Engineer: A leucine flanked by a proline and a tyrosine marks one loop of this site on our target, a C39 family peptidase from Treponema.

The target sequence is: MDFQDGFKCSGFSFAFVMRHWNISADGNSAYEKMPNKMRGGYVYPKGIFNFLSKNGFKVKYCRGNLNSLKNAVATGNPVIAMIKIRPDKNWLHYVPVVGYDGQNIFVAESLAELSNCNEPHYNRRIPAKEFKKLWNTAMPKMPLYANTFFTVER

The starting design, an 87-residue minibinder, is: MSKIIKKVLKALKKVAKSASPTSRKKFDKALEKFDESSSDDSSSSKERERFVEKIIKVLEKMFKKDLYEISDEEMELLELEEIFLNQ

The two are predicted to dock like this:
């Protein structure tokens, strides 16, 4: 997994998608090209949708629950979730979701400080209960963005 | 209906009833992009109320289902809610 040095998680999630289909990509340069950035540099979900679509992917932006997220991951197509970095802060983050088991969600984390394992396809295990707290991204400025994720097909 | 949705509905209704000149310009631009053929008035109170009703309908659809695909048009609408709530 590639690591970012800041708020460029949307670019690294894009690069993860590209590498799923063996296409070379750099997370930093992808971030710079992304549209629909809010103040402070965070990319709106519309920006990721547009950038993936522009690059030839079939993209869906969904709201669901853990079961629908797991079902999407089980297809084998790339999935990107919007989560908080910390449950008590409105610091938004995008992560590829690559797997799950009975108790955990597995993500490809681009923030090195949040990595907690070293597996071939993921570097962070998040207990499902904690993931639900992080995935509840609704906040006063964006009250409708809760439990959202992208699915990507080629 | 969640506590968050009720707060959004209240805020959107407040904006639709009264708007600063700056907020009106942003709202008119959003309406133009979202529904360019809706009426002869570009910034009327009626058009603002129609925008709020569209947001409410999206919220109701999103919260009724276990899985909801958000359309391109709905994503643009959701981006605009931040503009209206960030006064």
């Amino acid at each position: 997994m590639d690591f970012q040095d800041g708020f460029k998680c949307s670019g690294f999630s894009f690069a993860f998608v590209m590498r799923h289909w063996n296409i070379s990509a750099d997370g930093n340069s992808a971030y710079e090209k992304m549209p629909n950035k809010m103040r402070g540099g965070y990319v709106y979900p519309k920006g990721i949708f547009n950038f993936l679509s522009k690059n030839g992917f079939k993209v869906k932006y969904c709201r669901g629950n853990l079961n629908s997220l797991k079902n999407a991951v089980a297809t084998g197509n790339p999935v990107i979730a919007m989560i908080k970095i910390r449950p008590d802060k409105n610091w938004l983050h995008y992560v590829p979701v690559v797997g799950y088991d009975g108790q955990n969600i597995f993500v490809a984390e681009s923030l090195a400080e949040l990595s907690n394992c070293n597996e071939p396809h993921y570097n962070r295990r998040i207990p499902a209960k904690e993931f639900k707290k992080l995935w509840n991204t609704a906040m006063p400025k964006m009250p409708l963005y809760a439990n959202t994720f992208f699915t990507v097909e080629r | 209906m969640s506590k968050i949705i009720k707060k959004v509905l209240k805020a959107l209704k407040k904006v639709a009833k009264s708007a600063s000149p700056t907020s009106r310009k942003k709202f008119d631009k959003a309406l133009e992009k979202f529904d360019e053929s809706s009426s002869d008035d570009s910034s009327s109170s009626k058009e603002r109320e129609r925008f709020v009703e569209k947001i409410i309908k999206v919220l109701e659809k999103m919260f009724k289902k276990d899985l909801y695909e958000i359309s391109d048009e709905e994503m643009e609408l959701l981006e605009l809610e931040e503009i209206f709530l960030n006064q």

Analyst: That is target Leu144. Every structure and outcome we discuss is computed, and none is measured in an assay. Mutations always belong to the binder, and the partners they touch belong to the target. Each variant is made from the template, the best design so far.

Engineer: Take Glu76Gln + Leu78Lys + Glu81Asp, in helix 4. Glu76 forms a salt bridge with target Lys46, Leu78 rests on Leu144 and Tyr145, and Glu81 meets Pro143. Is the effect on affinity positive, negative, or null?

Analyst: Negative, as predicted, so the starting design stays the template. No reliable binding arrangement emerges. Lysine may put charge against a hydrophobic patch, though the mutations cannot be judged separately.

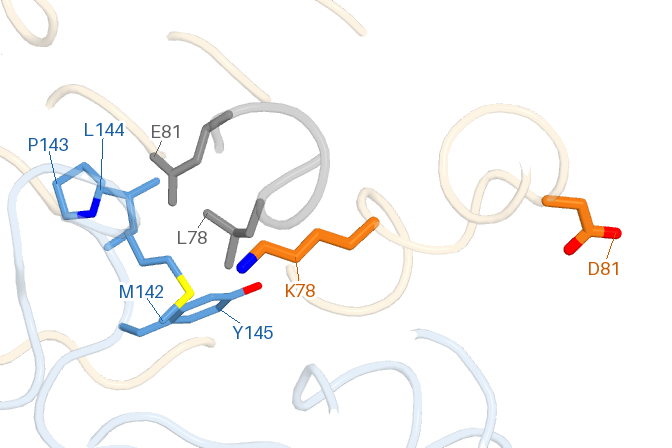
Glu81Asp and Leu78Lys are overlaid on the template's pose near target Pro143, Leu144 and Tyr145, with old side chains gray, new ones orange and target residues blue. These views use one predicted model apiece and draw its polar contacts as dashes; the text goes by what most predictions agree on, which may be fewer bonds.

Engineer: In Leu59Glu + Met75Trp + Glu79Asn + Glu81Ile, Leu59 of helix 3 touches target Leu144, Met75 lies against Lys46, Phe49 and Tyr61, Glu79 meets Tyr44, and Glu81 meets Pro143. True or false: binding changes very little.

Analyst: False; predicted binding deteriorates, and the binder's placement is uncertain. A carboxylate beside Leu144 or a bulky indole at position 75 could be responsible.

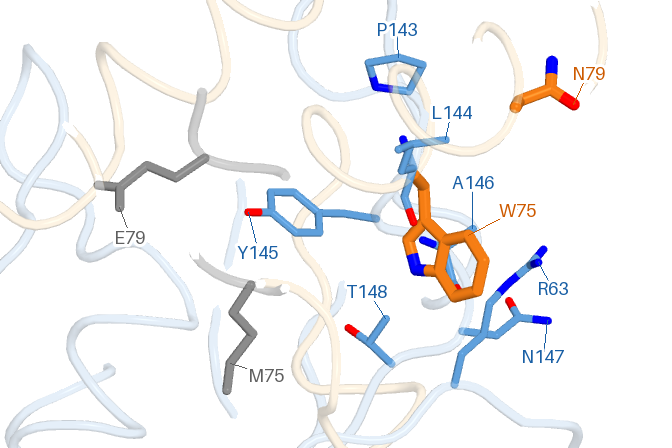
Met75Trp and Glu79Asn are overlaid on the template's pose, with target Arg63, Leu144 and Tyr145 drawn.

Engineer: Consider Asp66Tyr + Asp72Thr + Glu79Tyr. Loop residue Asp66 grazes target Arg63, Gly64, Asn65 and Ser68, Asp72 pairs with Lys46, and Glu79 touches Tyr44. Should this be avoided?

Analyst: Yes, modelled binding drops, with no dependable pose. Threonine cannot preserve the salt bridge to Lys46, which may contribute.

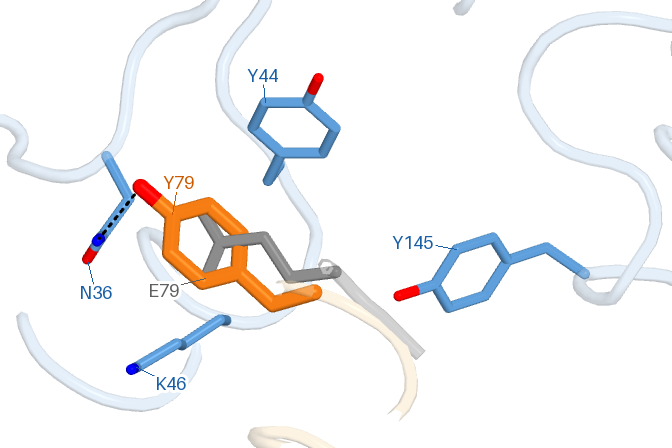
Glu79Tyr is shown with target Asn36, Tyr44, Lys46 and Tyr145.

Engineer: What about Leu67Met + Ile70Leu + Asp72Gln + Glu82Arg? Strand residue Leu67 sits against target Cys62, Ser68 and Phe149. Ile70 shares a backbone hydrogen bond with Tyr61, Asp72 pairs with Lys46, and Glu82 skims Tyr44. Positive, negative, or null?

Analyst: Negative in the prediction, and the new contacts are unclear. Losing the acid near Lys46 may hurt, as may reshaping the side chains along the target's strand.

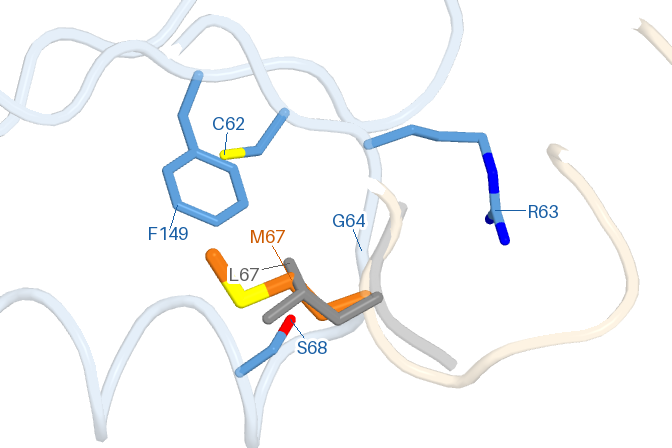
Leu67Met is shown with target Cys62, Ser68 and Phe149.

Engineer: With Met62Glu + Asp66Gly + Glu82Val, binder Met62 leans on target Arg63, while Asp66 brushes the stretch around Asn65 and Glu82 brushes Tyr44. True or false: this makes little difference.

Analyst: False; computed binding weakens. Without a trustworthy pose, the contacts do not explain why.

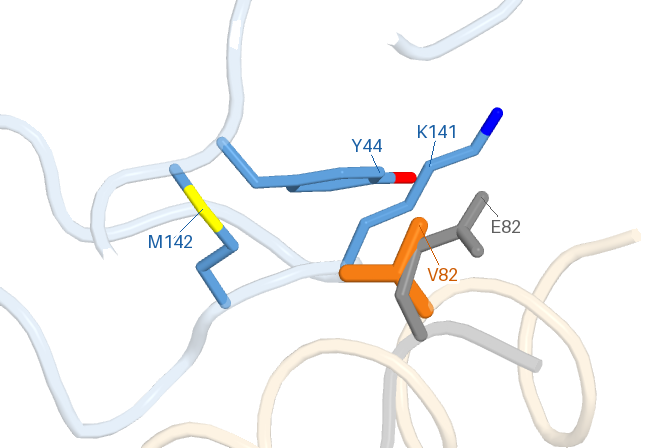
Glu82Val appears with target Tyr44, Lys141 and Met142.

Engineer: For Phe63Met + Tyr68Phe + Glu81Gln, binder Phe63 lies against target Arg63, Tyr68 bonds backbone to backbone with that arginine, and Glu81 touches Pro143. Should we avoid it?

Analyst: Yes, binding is expected to drop, and no clear docking emerges. Losing the ring at position 63 might matter. Removing the hydroxyl at 68 need not disturb a backbone bond.

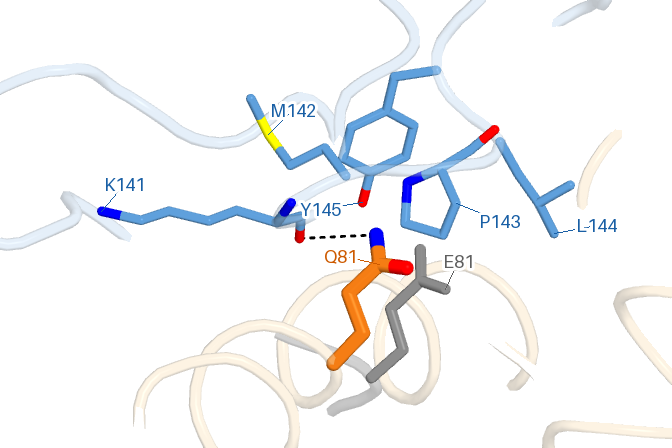
Glu81Gln appears with the target loop from Lys141 to Tyr145.

Engineer: Met75Ile + Glu76Pro + Leu78Phe changes helix 4. Met75 contacts target Lys46, Phe49 and Tyr61, Glu76 pairs with Lys46, and Leu78 covers Leu144 and Tyr145. Is the effect positive, negative, or null?

Analyst: Negative, by prediction, with the pose unresolved. Proline removes a salt bridge and lacks the amide hydrogen used in helical bonding, so it is a plausible cause.

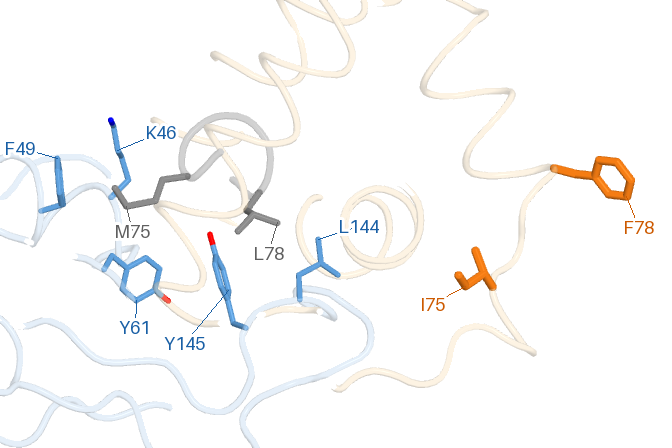
Leu78Phe and Met75Ile are overlaid on the template's pose near target Phe49, Tyr61, Leu144 and Tyr145.

Engineer: In Leu59Trp + Leu67Gly + Met75Leu, Leu59 meets target Leu144, Leu67 meets Cys62, Ser68 and Phe149, and Met75 meets Lys46, Phe49 and Tyr61. True or false: binding hardly changes.

Analyst: False; predicted binding declines, and the placement is unreliable. Glycine probably leaves a gap beside Phe149, while tryptophan may crowd Leu144.

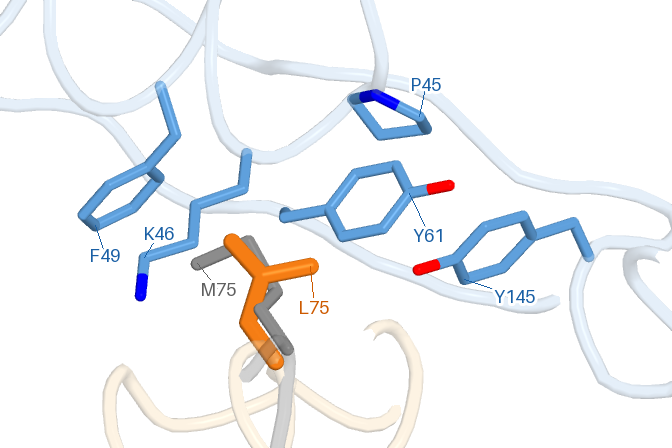
Met75Leu is drawn with target Lys46, Phe49 and Tyr61.

Engineer: Consider Arg50Lys + Met75Gln + Leu78Met. Binder Arg50 has no lasting target contact, Met75 touches Lys46, Phe49 and Tyr61, and Leu78 touches Leu144 and Tyr145. Should this be avoided?

Analyst: No, it boosts predicted binding and becomes the template. Gln75 keeps the same partners. Met78 keeps its own, reaches Tyr61 and gains a backbone hydrogen bond to Tyr145. The binder shifts, bringing Val58 and Leu77 onto target Leu144, and Ile70 onto Cys62. Flexible methionine may fit better between the two tyrosines, but no mutation is isolated.

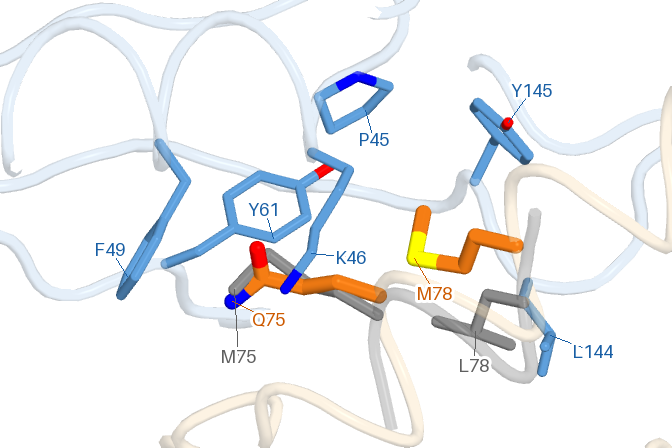
Met75Gln and Leu78Met are drawn with target Lys46, Phe49, Tyr61, Leu144 and Tyr145.

Engineer: On that template, take Leu9Ile + Leu59Asn + Leu77Pro. Leu9 in helix 1 grazes target Pro140, Leu59 rests on Pro143 and Leu144, and Leu77 also meets Leu144. Positive, negative, or null?

Analyst: Strongly negative in the model, with no convincing pose. The variant probably strips hydrophobic cover from Leu144, and proline may distort helix 4.

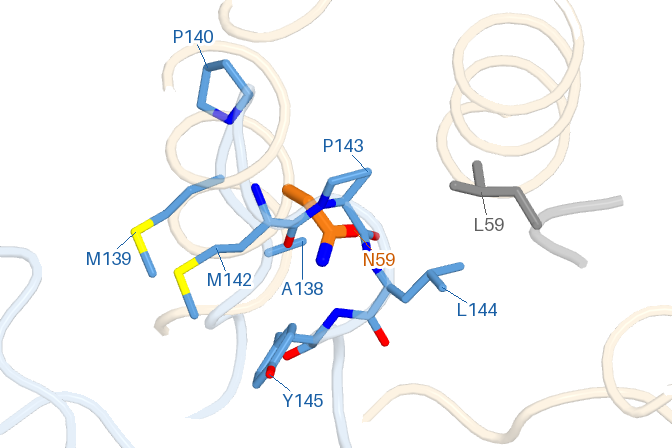
Leu59Asn is overlaid on the template's pose near target Pro140, Pro143 and Leu144.

Engineer: With Leu12Glu + Leu67Gln + Leu77Ile + Glu79Asp, Leu12 touches target Pro143, Leu67 touches Cys62, Ser68 and Phe149, and Leu77 touches Leu144. Glu79 lies against Tyr44 and hydrogen-bonds to Asn36. True or false: binding stays much the same.

Analyst: False; computed binding deteriorates sharply, leaving the contacts uncertain. Polar replacements for two leucines likely suit their largely nonpolar partners poorly.

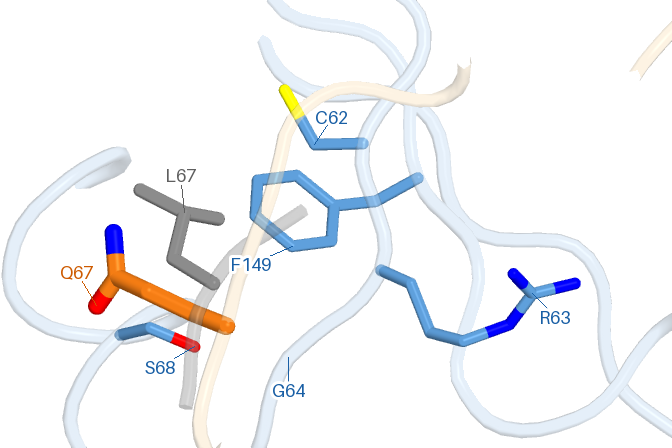
Leu67Gln is shown with target Cys62, Ser68 and Phe149.

Engineer: In Asp66Gly + Glu69Trp + Ile83Leu, Asp66 skims the region around target Asn65, strand residue Glu69 lies against Lys60, and Ile83 just reaches Tyr44. Should we avoid it?

Analyst: Yes, predicted binding drops steeply, and the pose is in doubt. Trading an acid beside Lys60 for a large aromatic ring is one possible cause.

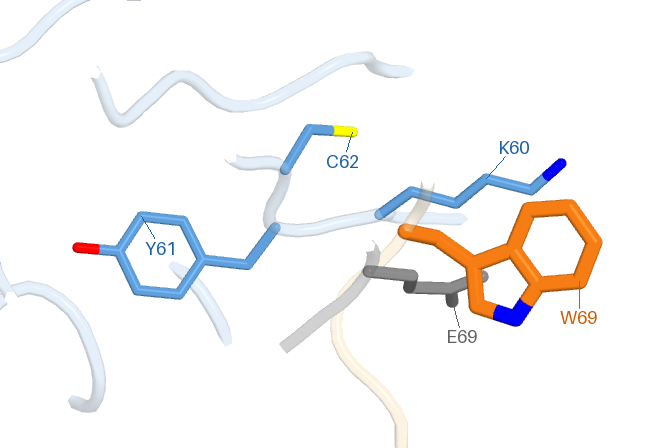
Glu69Trp is shown with target Lys60, Tyr61 and Cys62.

Engineer: What about Tyr68Phe + Asp72Glu + Glu81Phe + Glu82Val? Tyr68 bonds to the backbone of target Arg63, and Asp72 pairs with Lys46. Glu81 now spans Met142 to Tyr145, hydrogen-bonding to the Leu144 backbone. Glu82 touches Met38, Tyr44 and Met142, hydrogen-bonding to Tyr44. Positive, negative, or null?

Analyst: Strongly positive, as predicted, and this becomes the template. Phe68 keeps the backbone bond, and Glu72 keeps the salt bridge while reaching Phe49. Phe81 rests on Leu144, and Val82 on Tyr44 and Met142. The binder shifts again: Ile56 gains Pro143 and Leu144, and Glu60 gains Leu144, while Val8, Ile55 and Val58 lose their contacts with that loop. Two nonpolar side chains may suit this hydrophobic loop better than acids, which are costly to remove from water, but the credit belongs to the whole set.

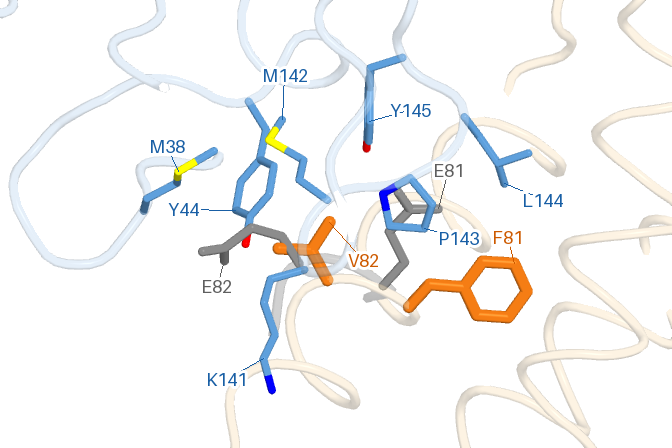
Glu82Val and Glu81Phe appear with target Tyr44, Met142, Pro143 and Leu144.

Engineer: For Ser42Gly + Asp66Gly + Phe68Tyr, loop residue Ser42 has no consistent target contact. Asp66 now hydrogen-bonds to target Asn65 and has a backbone bond to Ser68, and Phe68 pairs with the Arg63 backbone. True or false: binding changes very little.

Analyst: True, in the prediction, so the template stays. Gly66 loses those bonds and only brushes Arg63 and Gly64, while Tyr68 retains its backbone pairing. Unless the effects cancel, the bonds at 66 seem dispensable here, and either ring serves at 68.

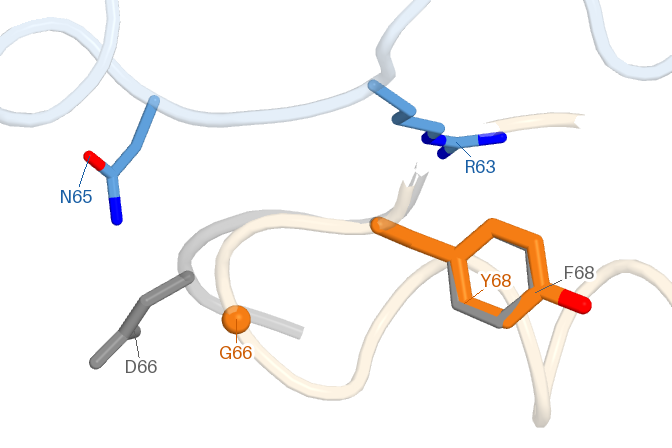
Asp66Gly and Phe68Tyr appear with target Arg63 and Asn65.

Engineer: Take Phe63His + Glu69Asp + Glu76Asp + Glu79Asp. Binder Phe63 contacts target Arg63 and Leu144, Glu69 meets Lys60, and Glu76 meets Lys46. Glu79 hydrogen-bonds to Asn36, touches Tyr44 and has a backbone bond to Tyr145. Should this be avoided?

Analyst: Yes, modelled binding falls a long way. His63 holds no steady contact, and Asp79 loses Asn36, though it adds a hydrogen bond to Tyr145. Asp69 still meets Lys60, and Asp76 gains a salt bridge with Lys46. Among other changes, binder Glu60 leaves Leu144 and Leu67 leaves Cys62. The lost packing may outweigh the new polar bonds.

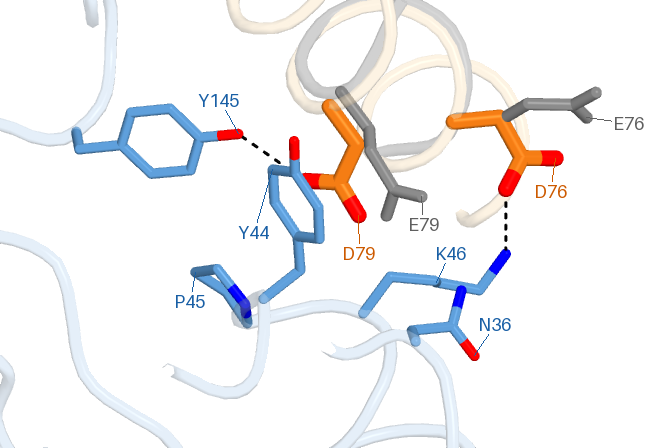
Glu79Asp and Glu76Asp are drawn with target Asn36, Tyr44, Lys46 and Tyr145.

Engineer: In Glu76Pro + Val82Met + Leu85Phe, Glu76 touches target Lys46, and Val82 touches Tyr44 and Met142. Leu85 lies against Lys141 and Pro143, with a backbone bond to Lys141. Positive, negative, or null?

Analyst: Strongly negative, by computation, with no settled pose. Both variants carrying Pro76 lose ground, which fits helix disruption, though the larger side chains at 82 and 85 could also crowd the loop.

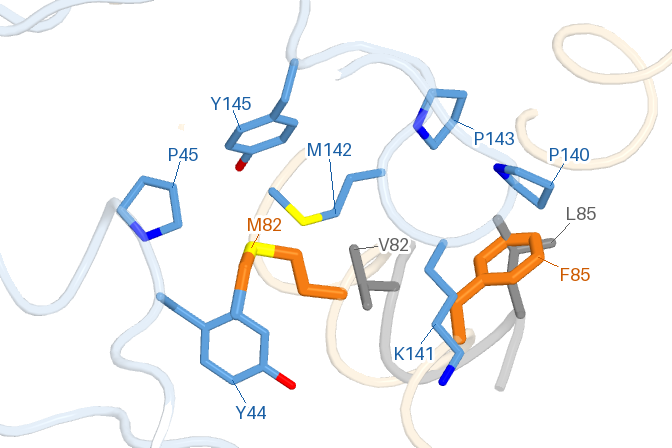
Val82Met and Leu85Phe are drawn with target Tyr44, Lys141, Met142 and Pro143.

Engineer: With Glu76Asp + Met78Leu + Glu79Arg, Glu76 meets target Lys46, Met78 covers Leu144 and Tyr145, and Glu79 engages Asn36, Tyr44 and Tyr145. True or false: the effect is small.

Analyst: False; predicted binding deteriorates greatly, and the binder cannot be placed with confidence. Arginine reverses a charge on a helix that faces Lys46, which may be unfavorable. The return to leucine at 78 cannot be assessed separately.

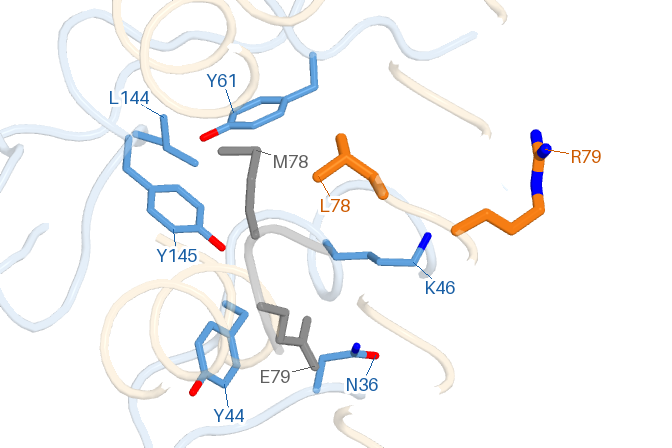
Glu79Arg and Met78Leu are overlaid on the template's pose near target Asn36, Tyr44, Leu144 and Tyr145.

Engineer: Which design comes out best overall?

Analyst: The one combining Arg50Lys + Met75Gln + Leu78Met with Tyr68Phe + Asp72Glu + Glu81Phe + Glu82Val. It is predicted to bind far better than the start, with a confidently modelled interface.

Its sequence is: MSKIIKKVLKALKKVAKSASPTSRKKFDKALEKFDESSSDDSSSSKEREKFVEKIIKVLEKMFKKDLFEISEEEQELMELFVIFLNQ

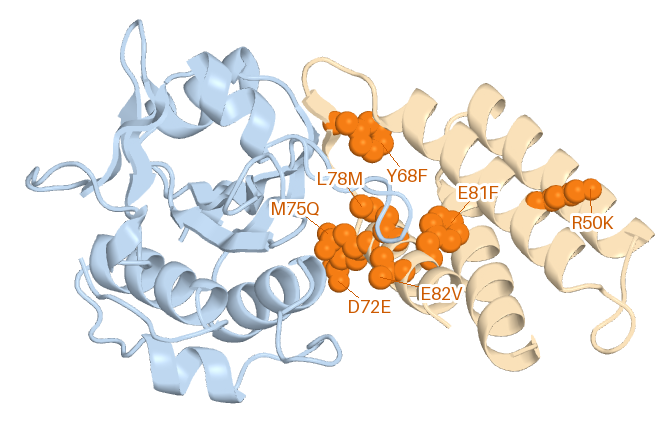
The whole final complex shows the target in pale blue and the binder in pale orange, with side chains that differ from the start as orange spheres.

Engineer: So what does this target want from a binder?

Analyst: The predictions favor hydrophobic cover for the target loop from Met142 to Tyr145, centered on Leu144 and supplied by binder Ile56, Leu59, Phe63, Met78, Phe81, Val82 and Leu85. They also favor backbone pairing from binder positions 68 and 70 to target Arg63 and Tyr61, with leucine at 67 against Phe149 and glutamate at 69 beside Lys60. Position 68 appears to accept phenylalanine or tyrosine.

On helix 4, the favored arrangement has an acid at 72 for target Lys46, glutamine at 75 against Phe49 and Tyr61, and glutamate at 79 reaching Asn36. The predictions argue against proline at 76 or 77, polar replacements for Leu59, Phe63 or Leu67, and replacing Glu79. Because every variant combines mutations, these preferences are inferred from sets, and none is established for a single position.